# Mutating a minibinder against a Xanthomonadaceae pili assembly chaperone

The target is a pili assembly chaperone N-terminal domain-containing protein from Xanthomonadaceae.

Target sequence: MQVSPLAQTINPSKNNGSLTVANTSNEKKEYQIQAYKWILVDGKQSRTPVDAIRFAPSSFYLDGGKSQVVRFINSETSSAELAYRVVVKEKNVKKLETTGVEPVFNMNFPIFWRASDRATVTAKSSGSTIVLRNASPITAQIANLNYGSHRRDGLVGYLLPGEEMIISKGNATSVRALINGVATELVIE

Starting minibinder: MFKFKIGGAYLTVNLSNYKKSGISKEEALRIAREAKEKFKKENGLEDYEDDEEIENDFIDEDDE

Predicted complex (target, then binder):
Amino acid sequence: MQVSPLAQTINPSKNNGSLTVANTSNEKKEYQIQAYKWILVDGKQSRTPVDAIRFAPSSFYLDGGKSQVVRFINSETSSAELAYRVVVKEKNVKKLETTGVEPVFNMNFPIFWRASDRATVTAKSSGSTIVLRNASPITAQIANLNYGSHRRDGLVGYLLPGEEMIISKGNATSVRALINGVATELVIE
Amino acid sequence: MFKFKIGGAYLTVNLSNYKKSGISKEEALRIAREAKEKFKKENGLEDYEDDEEIENDFIDEDDE
Repeated sequence: MQVSPLAQTINPSKNNGSLTVANTSNEKKEYQIQAYKWILVDGKQSRTPVDAIRFAPSSFYLDGGKSQVVRFINSETSSAELAYRVVVKEKNVKKLETTGVEPVFNMNFPIFWRASDRATVTAKSSGSTIVLRNASPITAQIANLNYGSHRRDGLVGYLLPGEEMIISKGNATSVRALINGVATELVIE
Repeated sequence: MFKFKIGGAYLTVNLSNYKKSGISKEEALRIAREAKEKFKKENGLEDYEDDEEIENDFIDEDDE
């Protein structure tokens, strides 16, 4: 299964977008798409089903090697960032008896509506740990995380507004990362 | 069911027919990891580190 793009940020002037699902297998598959509101509950990421995002189509079959463009419209409006998780679920078409084990995929990825990508993350020492906190109203994508002797290349994860992430301090005197693609050095307080 | 965090995304690999197949958990995990690596290639995620294997419960949900 291939999904493109695996993350999107859409300007609030637009209420729509698209993604492509491809069946990269040799077998016919069924696909279902659902959206969830992405929220922080008691300091933890959570998601709730939402009807505000409508997909066309939301369910479809693809023969092996075929693809489907899926269009979507968001009926929710806000002056703040709107953050969602989109799930593309792959299912086998009903089979009679089989002895084979075949993997099917469920892919969960973000879509944002926001006008600014500028997020602010703070670093605070707490005993043997560093607490990274998103101190802005914009979700912070963290990539290429580097502190002390620790290195995490590539996309590490996301901090929702007000979310915290705990990392081991070790000998770190600062934290470096890409925050929404911007090279950033954080002084540990 | 095998759940992988690839950067900020989650990939769940479900093995259809697992319960009927009689394969071991070790073999099922091997198949799921191979499927994950193939998925990463197809989606341009080879440079992304897997954060961890979050869950190793095998679920044959009778997906049929």

All structures and mutation effects described here were computed from models of the interface, not measured.

## The helix end and the pairing strand

The first mutant carried N43E. Binder Asn43, at the end of the first helix, had hydrogen-bonded to the backbone of target Met1 and Val3 and rested against Gln2 and Leu6. The predicted effect was negative, and the mutant could not be placed reliably on the target. Glutamate is longer, charged and lacks asparagine's amide donor, so it probably suited this stretch of backbone poorly.

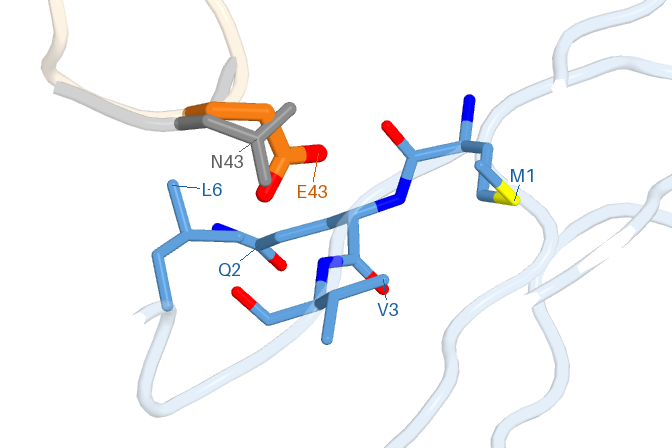
N43E, laid onto the earlier design's pose, beside target Met1, Gln2, Val3 and Leu6, with the old side chain gray, the new one orange and target residues blue. Here and below, any dashes link polar atoms that lie close in one sampled model; the text counts only contacts that most of the models share.

Y10D altered the binder's second strand, where Tyr10 lay against target Asn108 and paired with its backbone. The computed effect was neutral. Asp10 kept both interactions, and binder Ala9 gained contact with target Met107. The aromatic ring seemed dispensable.

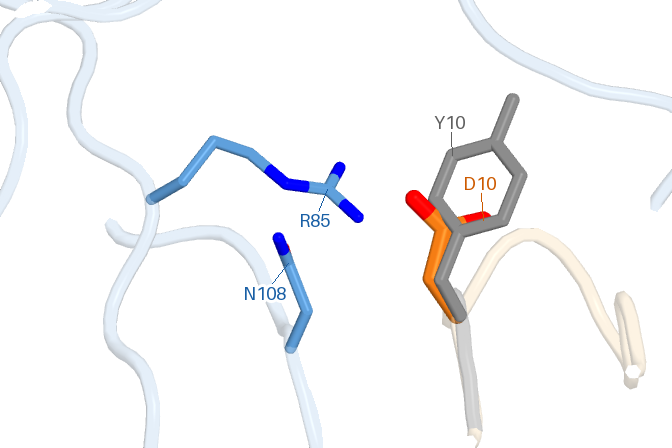
Y10D with target Arg85 and Asn108.

N14V/N43I replaced binder Asn14, paired with the backbone of target Val104, along with Asn43 and its bonds to Met1 and Val3. This mutant was predicted to bind worse, so the starting sequence remained the working design. No dependable bound structure emerged. Isoleucine cannot form side-chain hydrogen bonds, a plausible cause, although the valine's role was not tested separately.

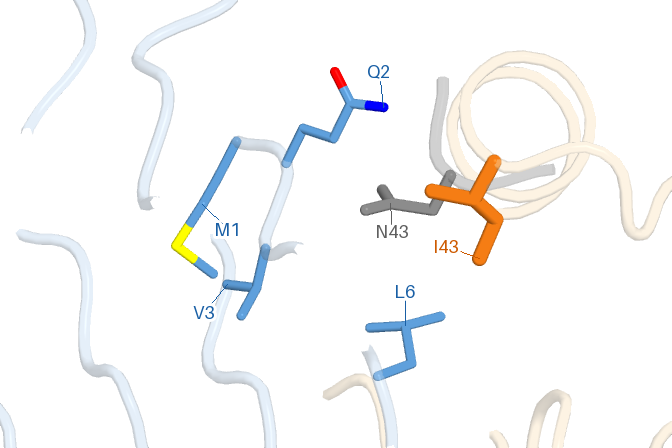
N43I with target Met1, Gln2, Val3 and Leu6.

In the helix, E42V removed a glutamate that touched and hydrogen-bonded to target Thr24, while its backbone bonded to Gln2. Predicted binding hardly moved. Val42 retained the backbone bond and leaned on Gln2, perhaps making up for the loss of Thr24.

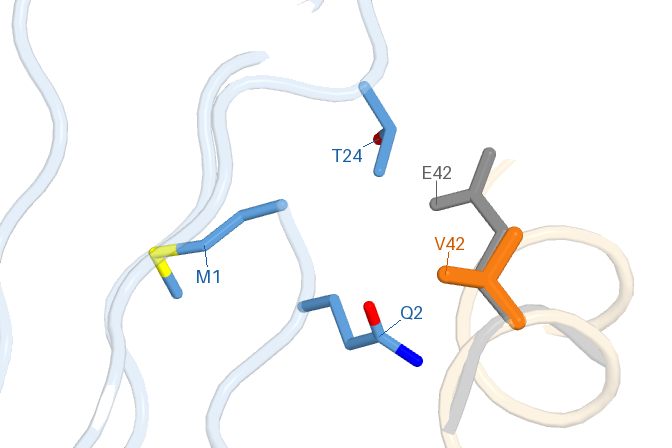
E42V with target Met1, Gln2 and Thr24.

L15Y/L45K changed two binder leucines: Leu15 in the strand had nestled against target Val101 and Pro103, and Leu45 in the loop after the helix against Leu6. The pair was computed to be unfavorable, and its position on the target was uncertain. A bulky phenol or a charged amine could each have upset a nonpolar contact.

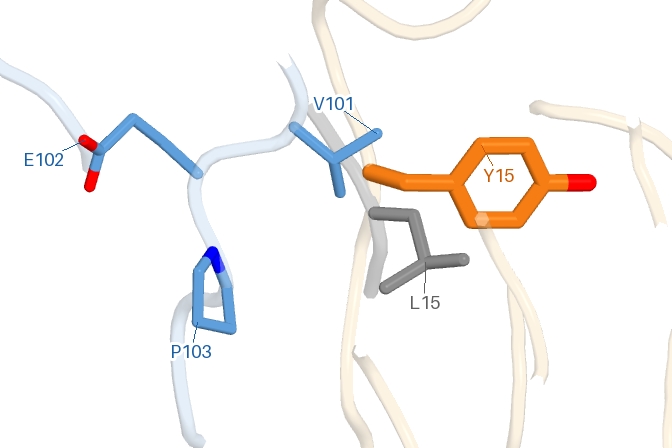
L15Y with target Val101, Glu102 and Pro103.

Y10H put a smaller ring in place of the tyrosine beside target Asn108. The mutant was predicted to bind about as well as the working design. His10 preserved the packing and backbone pairing, as aspartate had, suggesting that this position contributed mainly through its main chain.

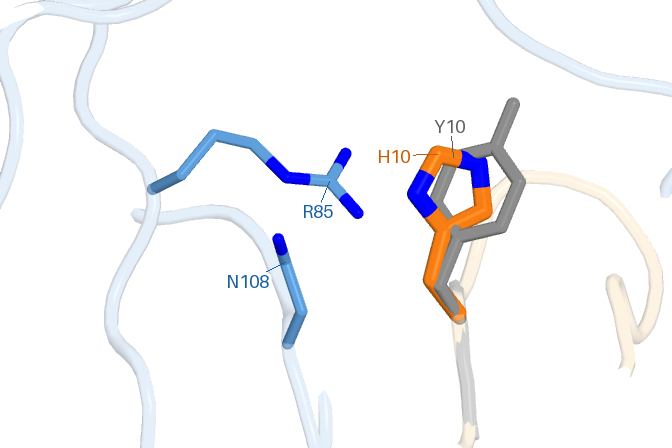
Y10H with target Arg85 and Asn108.

## The middle of the strand and its first residue

T12E/N14I changed binder Thr12, which touched target Asn106 and paired with its backbone, and Asn14, which paired with Val104. The predicted effect was positive, and this became the working design. The backbone pairing survived, Glu12 added a hydrogen bond to Asn106, and Ile14 packed against Val104. Matching a polar side chain to an amide and a nonpolar one to a valine likely helped, though neither mutation could be credited alone. Elsewhere, binder Gly8 lost its bond to target Arg85, and binder Asn43 its contact with Leu6.

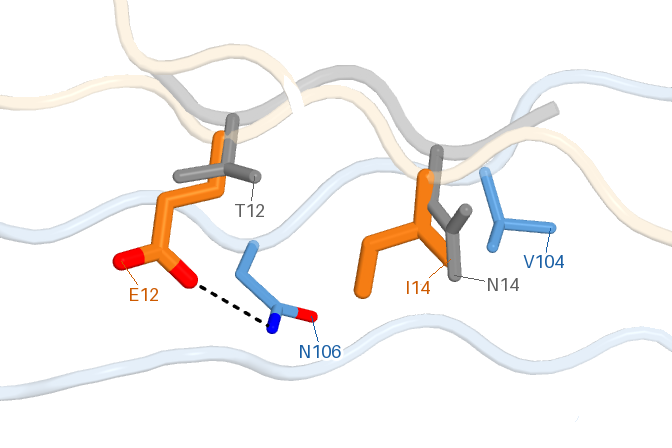
T12E/N14I with target Val104 and Asn106.

Next came V13I/D62E. Binder Val13 sat against target Phe105, while Asp62, in the binder's tail, had no lasting target contact. The combination was computed to be unfavorable. Ile13 still met Phe105 and Glu62 still had no steady partner, so the contacts offered no explanation.

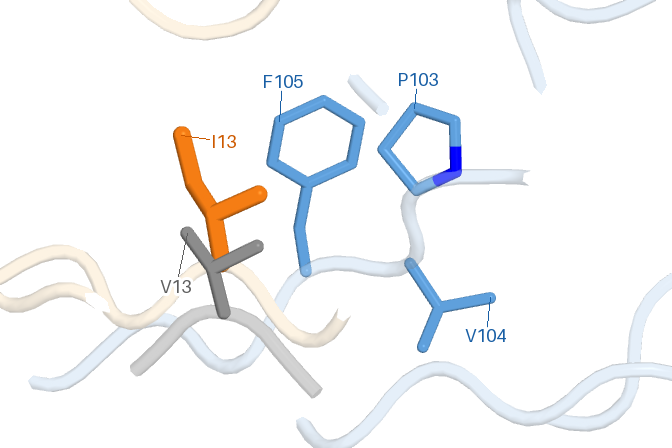
V13I with target Pro103, Val104 and Phe105.

V13I was then made alone, again enlarging the valine next to target Phe105. It too was predicted to bind worse than the working design, so D62E was not needed for the loss. The Phe105 contact persisted, but the space may have been too tight for an extra carbon.

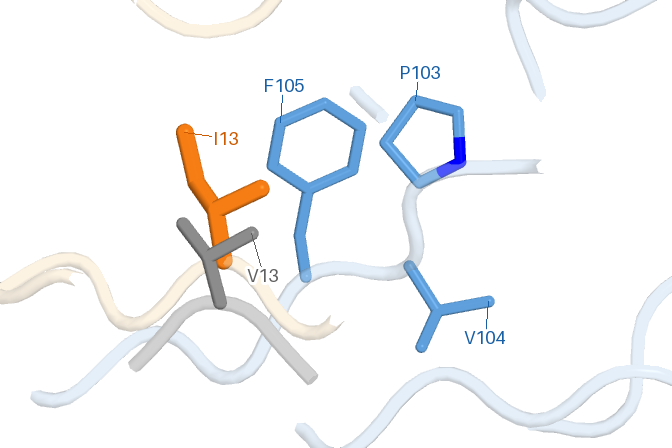
V13I alone, with target Pro103, Val104 and Phe105.

A9V enlarged a binder alanine at the start of the strand that only grazed target Arg85, Met107 and Asn108. The mutation was computed to be favorable and joined T12E/N14I in the working design. Val9 reached target Leu6 and Met107, probably filling nonpolar space that alanine had left open, and valine also suits a strand. Binder Gly8 recovered its bond to Arg85, while binder Phe39 lost touch with Met1.

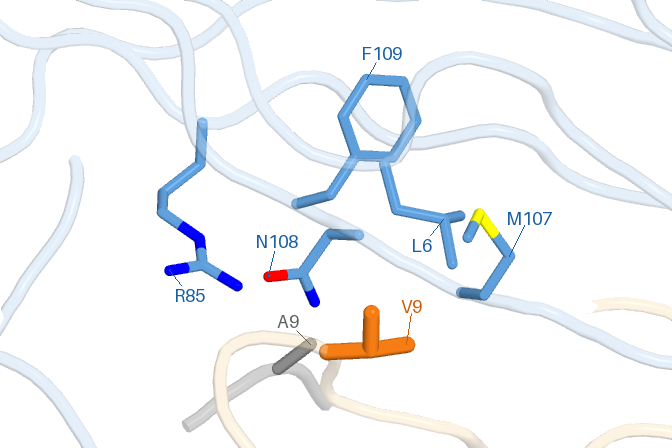
A9V with target Leu6, Arg85, Met107, Asn108 and Phe109.

## The helix face and the loop beyond it

F39W/N43T replaced binder Phe39, which lay on target Phe105 and Met107, and Asn43, bonded to the backbone of Met1 and Val3. The predicted effect was negative. Trp39 kept the packing and hydrogen-bonded to the Met1 backbone, but Thr43 only touched Leu6. Binder Glu42 also lost its hold on Met1 and Thr24, and binder Lys20 came near the like-charged target Lys95. Losing the asparagine's bonds would fit the earlier results at position 43, though tryptophan's bulk may have contributed.

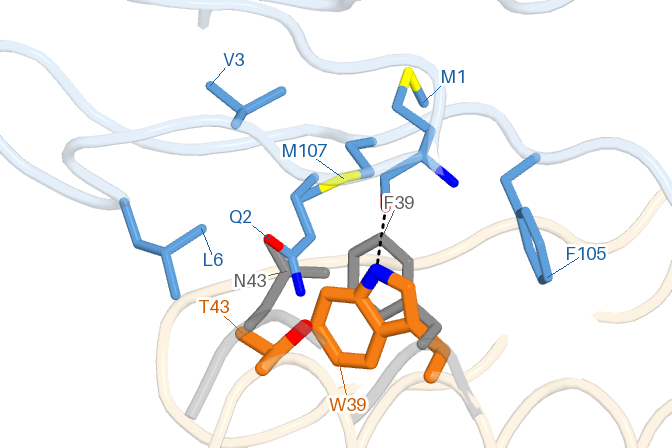
F39W/N43T with target Met1, Gln2, Val3, Leu6, Phe105 and Met107.

I14L/E49K exchanged the binder isoleucine on target Val104 and reversed the charge of loop residue Glu49, which formed a salt bridge with target Arg152. The computed effect was negligible, and neither mutation was kept. Leu14 maintained the backbone pairing but packed against Asn106, Lys49 found no stable partner, and binder Ile31 gained contact with Val101. Either the salt bridge was worth little or other changes offset its loss.

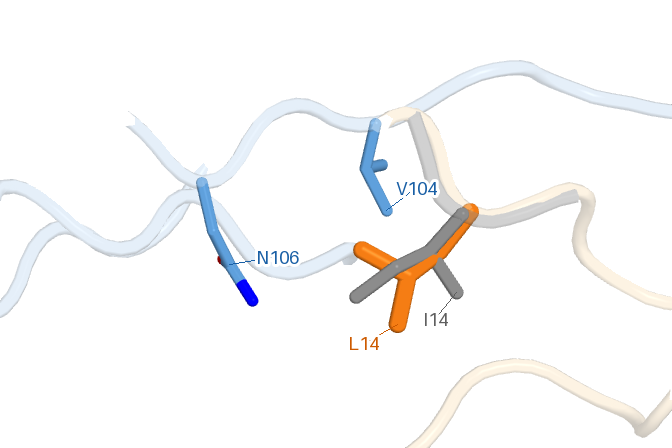
I14L with target Val104 and Asn106.

L45I/E49W changed the binder leucine on target Leu6 and the same glutamate opposite Arg152. This mutant was predicted to bind better, and both mutations entered the working design. Ile45 stayed on Leu6, while Trp49 lay against target Arg152 and Val156 and paired with the backbone of Leu155. A broad indole can cover both an arginine and a nonpolar neighbor, which may have outweighed the lost salt bridges from binder positions 49 and 51 and the lost packing of Tyr10 on Asn108. The isoleucine's share remained unknown.

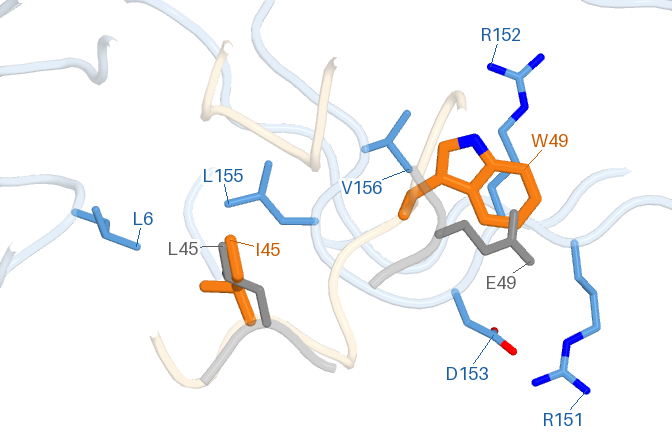
L45I/E49W with target Leu6, Arg151, Arg152, Asp153, Leu155 and Val156.

F39K/I45T placed polar residues at two nonpolar binder sites: Phe39 on target Phe105 and Met107, and Ile45 on Leu6. The pair was computed to be strongly unfavorable. Lys39 packed against Met1, Phe105 and Met107 and hydrogen-bonded to Thr24, but Thr45 let go of the target and the binder shifted. Its strand gained some packing, while binder Lys5, Glu42 and Tyr48 lost contacts with target Val156, Met1 and Leu155, respectively. Losing a hydrophobic anchor may have let it slip.

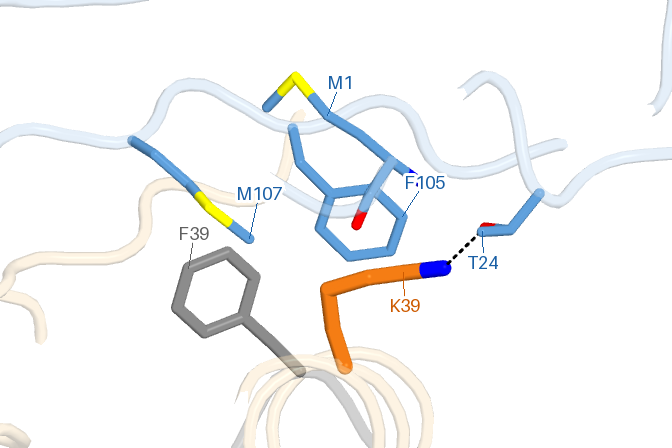
F39K from the double mutant, with target Met1, Thr24, Phe105 and Met107.

F39K alone replaced the ring on target Phe105 and Met107 while leaving Ile45 intact. Predicted binding was essentially unchanged, and the mutation was not adopted. Lys39 bonded to Thr24 and still touched Phe105, presumably through its aliphatic stem, while binder Asn43 picked up Met107. The preceding large loss therefore pointed to I45T, by itself or in combination with the lysine.

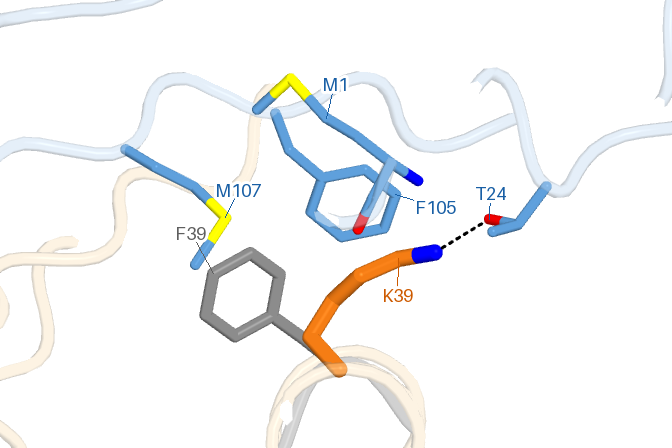
F39K alone, with target Met1, Thr24, Phe105 and Met107.

## What the target wants from a binder

The best design carried A9V/T12E/N14I/L45I/E49W. It was predicted to bind far better than the starting minibinder, with a confidently modelled interface.

Final sequence: MFKFKIGGVYLEVILSNYKKSGISKEEALRIAREAKEKFKKENGIEDYWDDEEIENDFIDEDDE

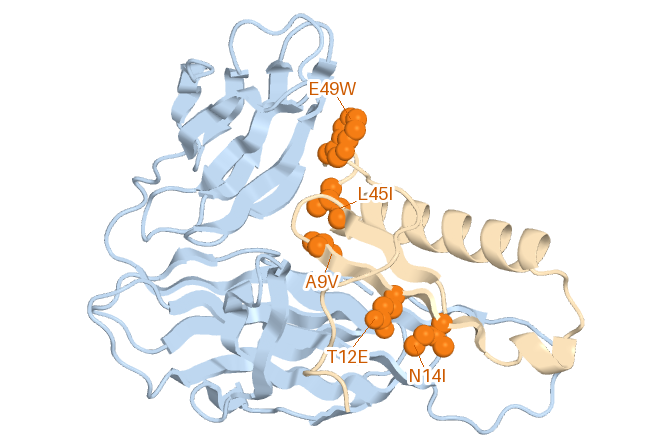
The final complex, with the target pale blue, the binder pale orange and the side chains that differ from the start as orange spheres.

The predictions favored a binder strand whose positions 10, 12, 14 and 16 paired with the backbone of target Asn108, Asn106, Val104 and Glu102. Position 10 tolerated varied side chains, while glutamate at 12 and isoleucine at 14 were favored together. The alternating positions offered nonpolar side chains, and size appeared to matter: valine was preferred to alanine at 9, near target Leu6, and to isoleucine at 13, against Phe105. Binder Leu11 and Leu15 covered target Phe105, Val101 and Pro103.

Beyond the strand, the models favored asparagine at binder position 43 for the target's N-terminal backbone, and leucine or isoleucine at 45 for Leu6. Tryptophan at 49, introduced alongside Ile45, was favored over a salt bridge to Arg152. Positions 39 and 42 were more forgiving, accepting lysine and valine, respectively.

The predictions argued against enlarging Val13, replacing Asn43 or making position 45 polar. Tyrosine at 15 was also suspect, although the evidence at 15 and 45 came only from double mutants.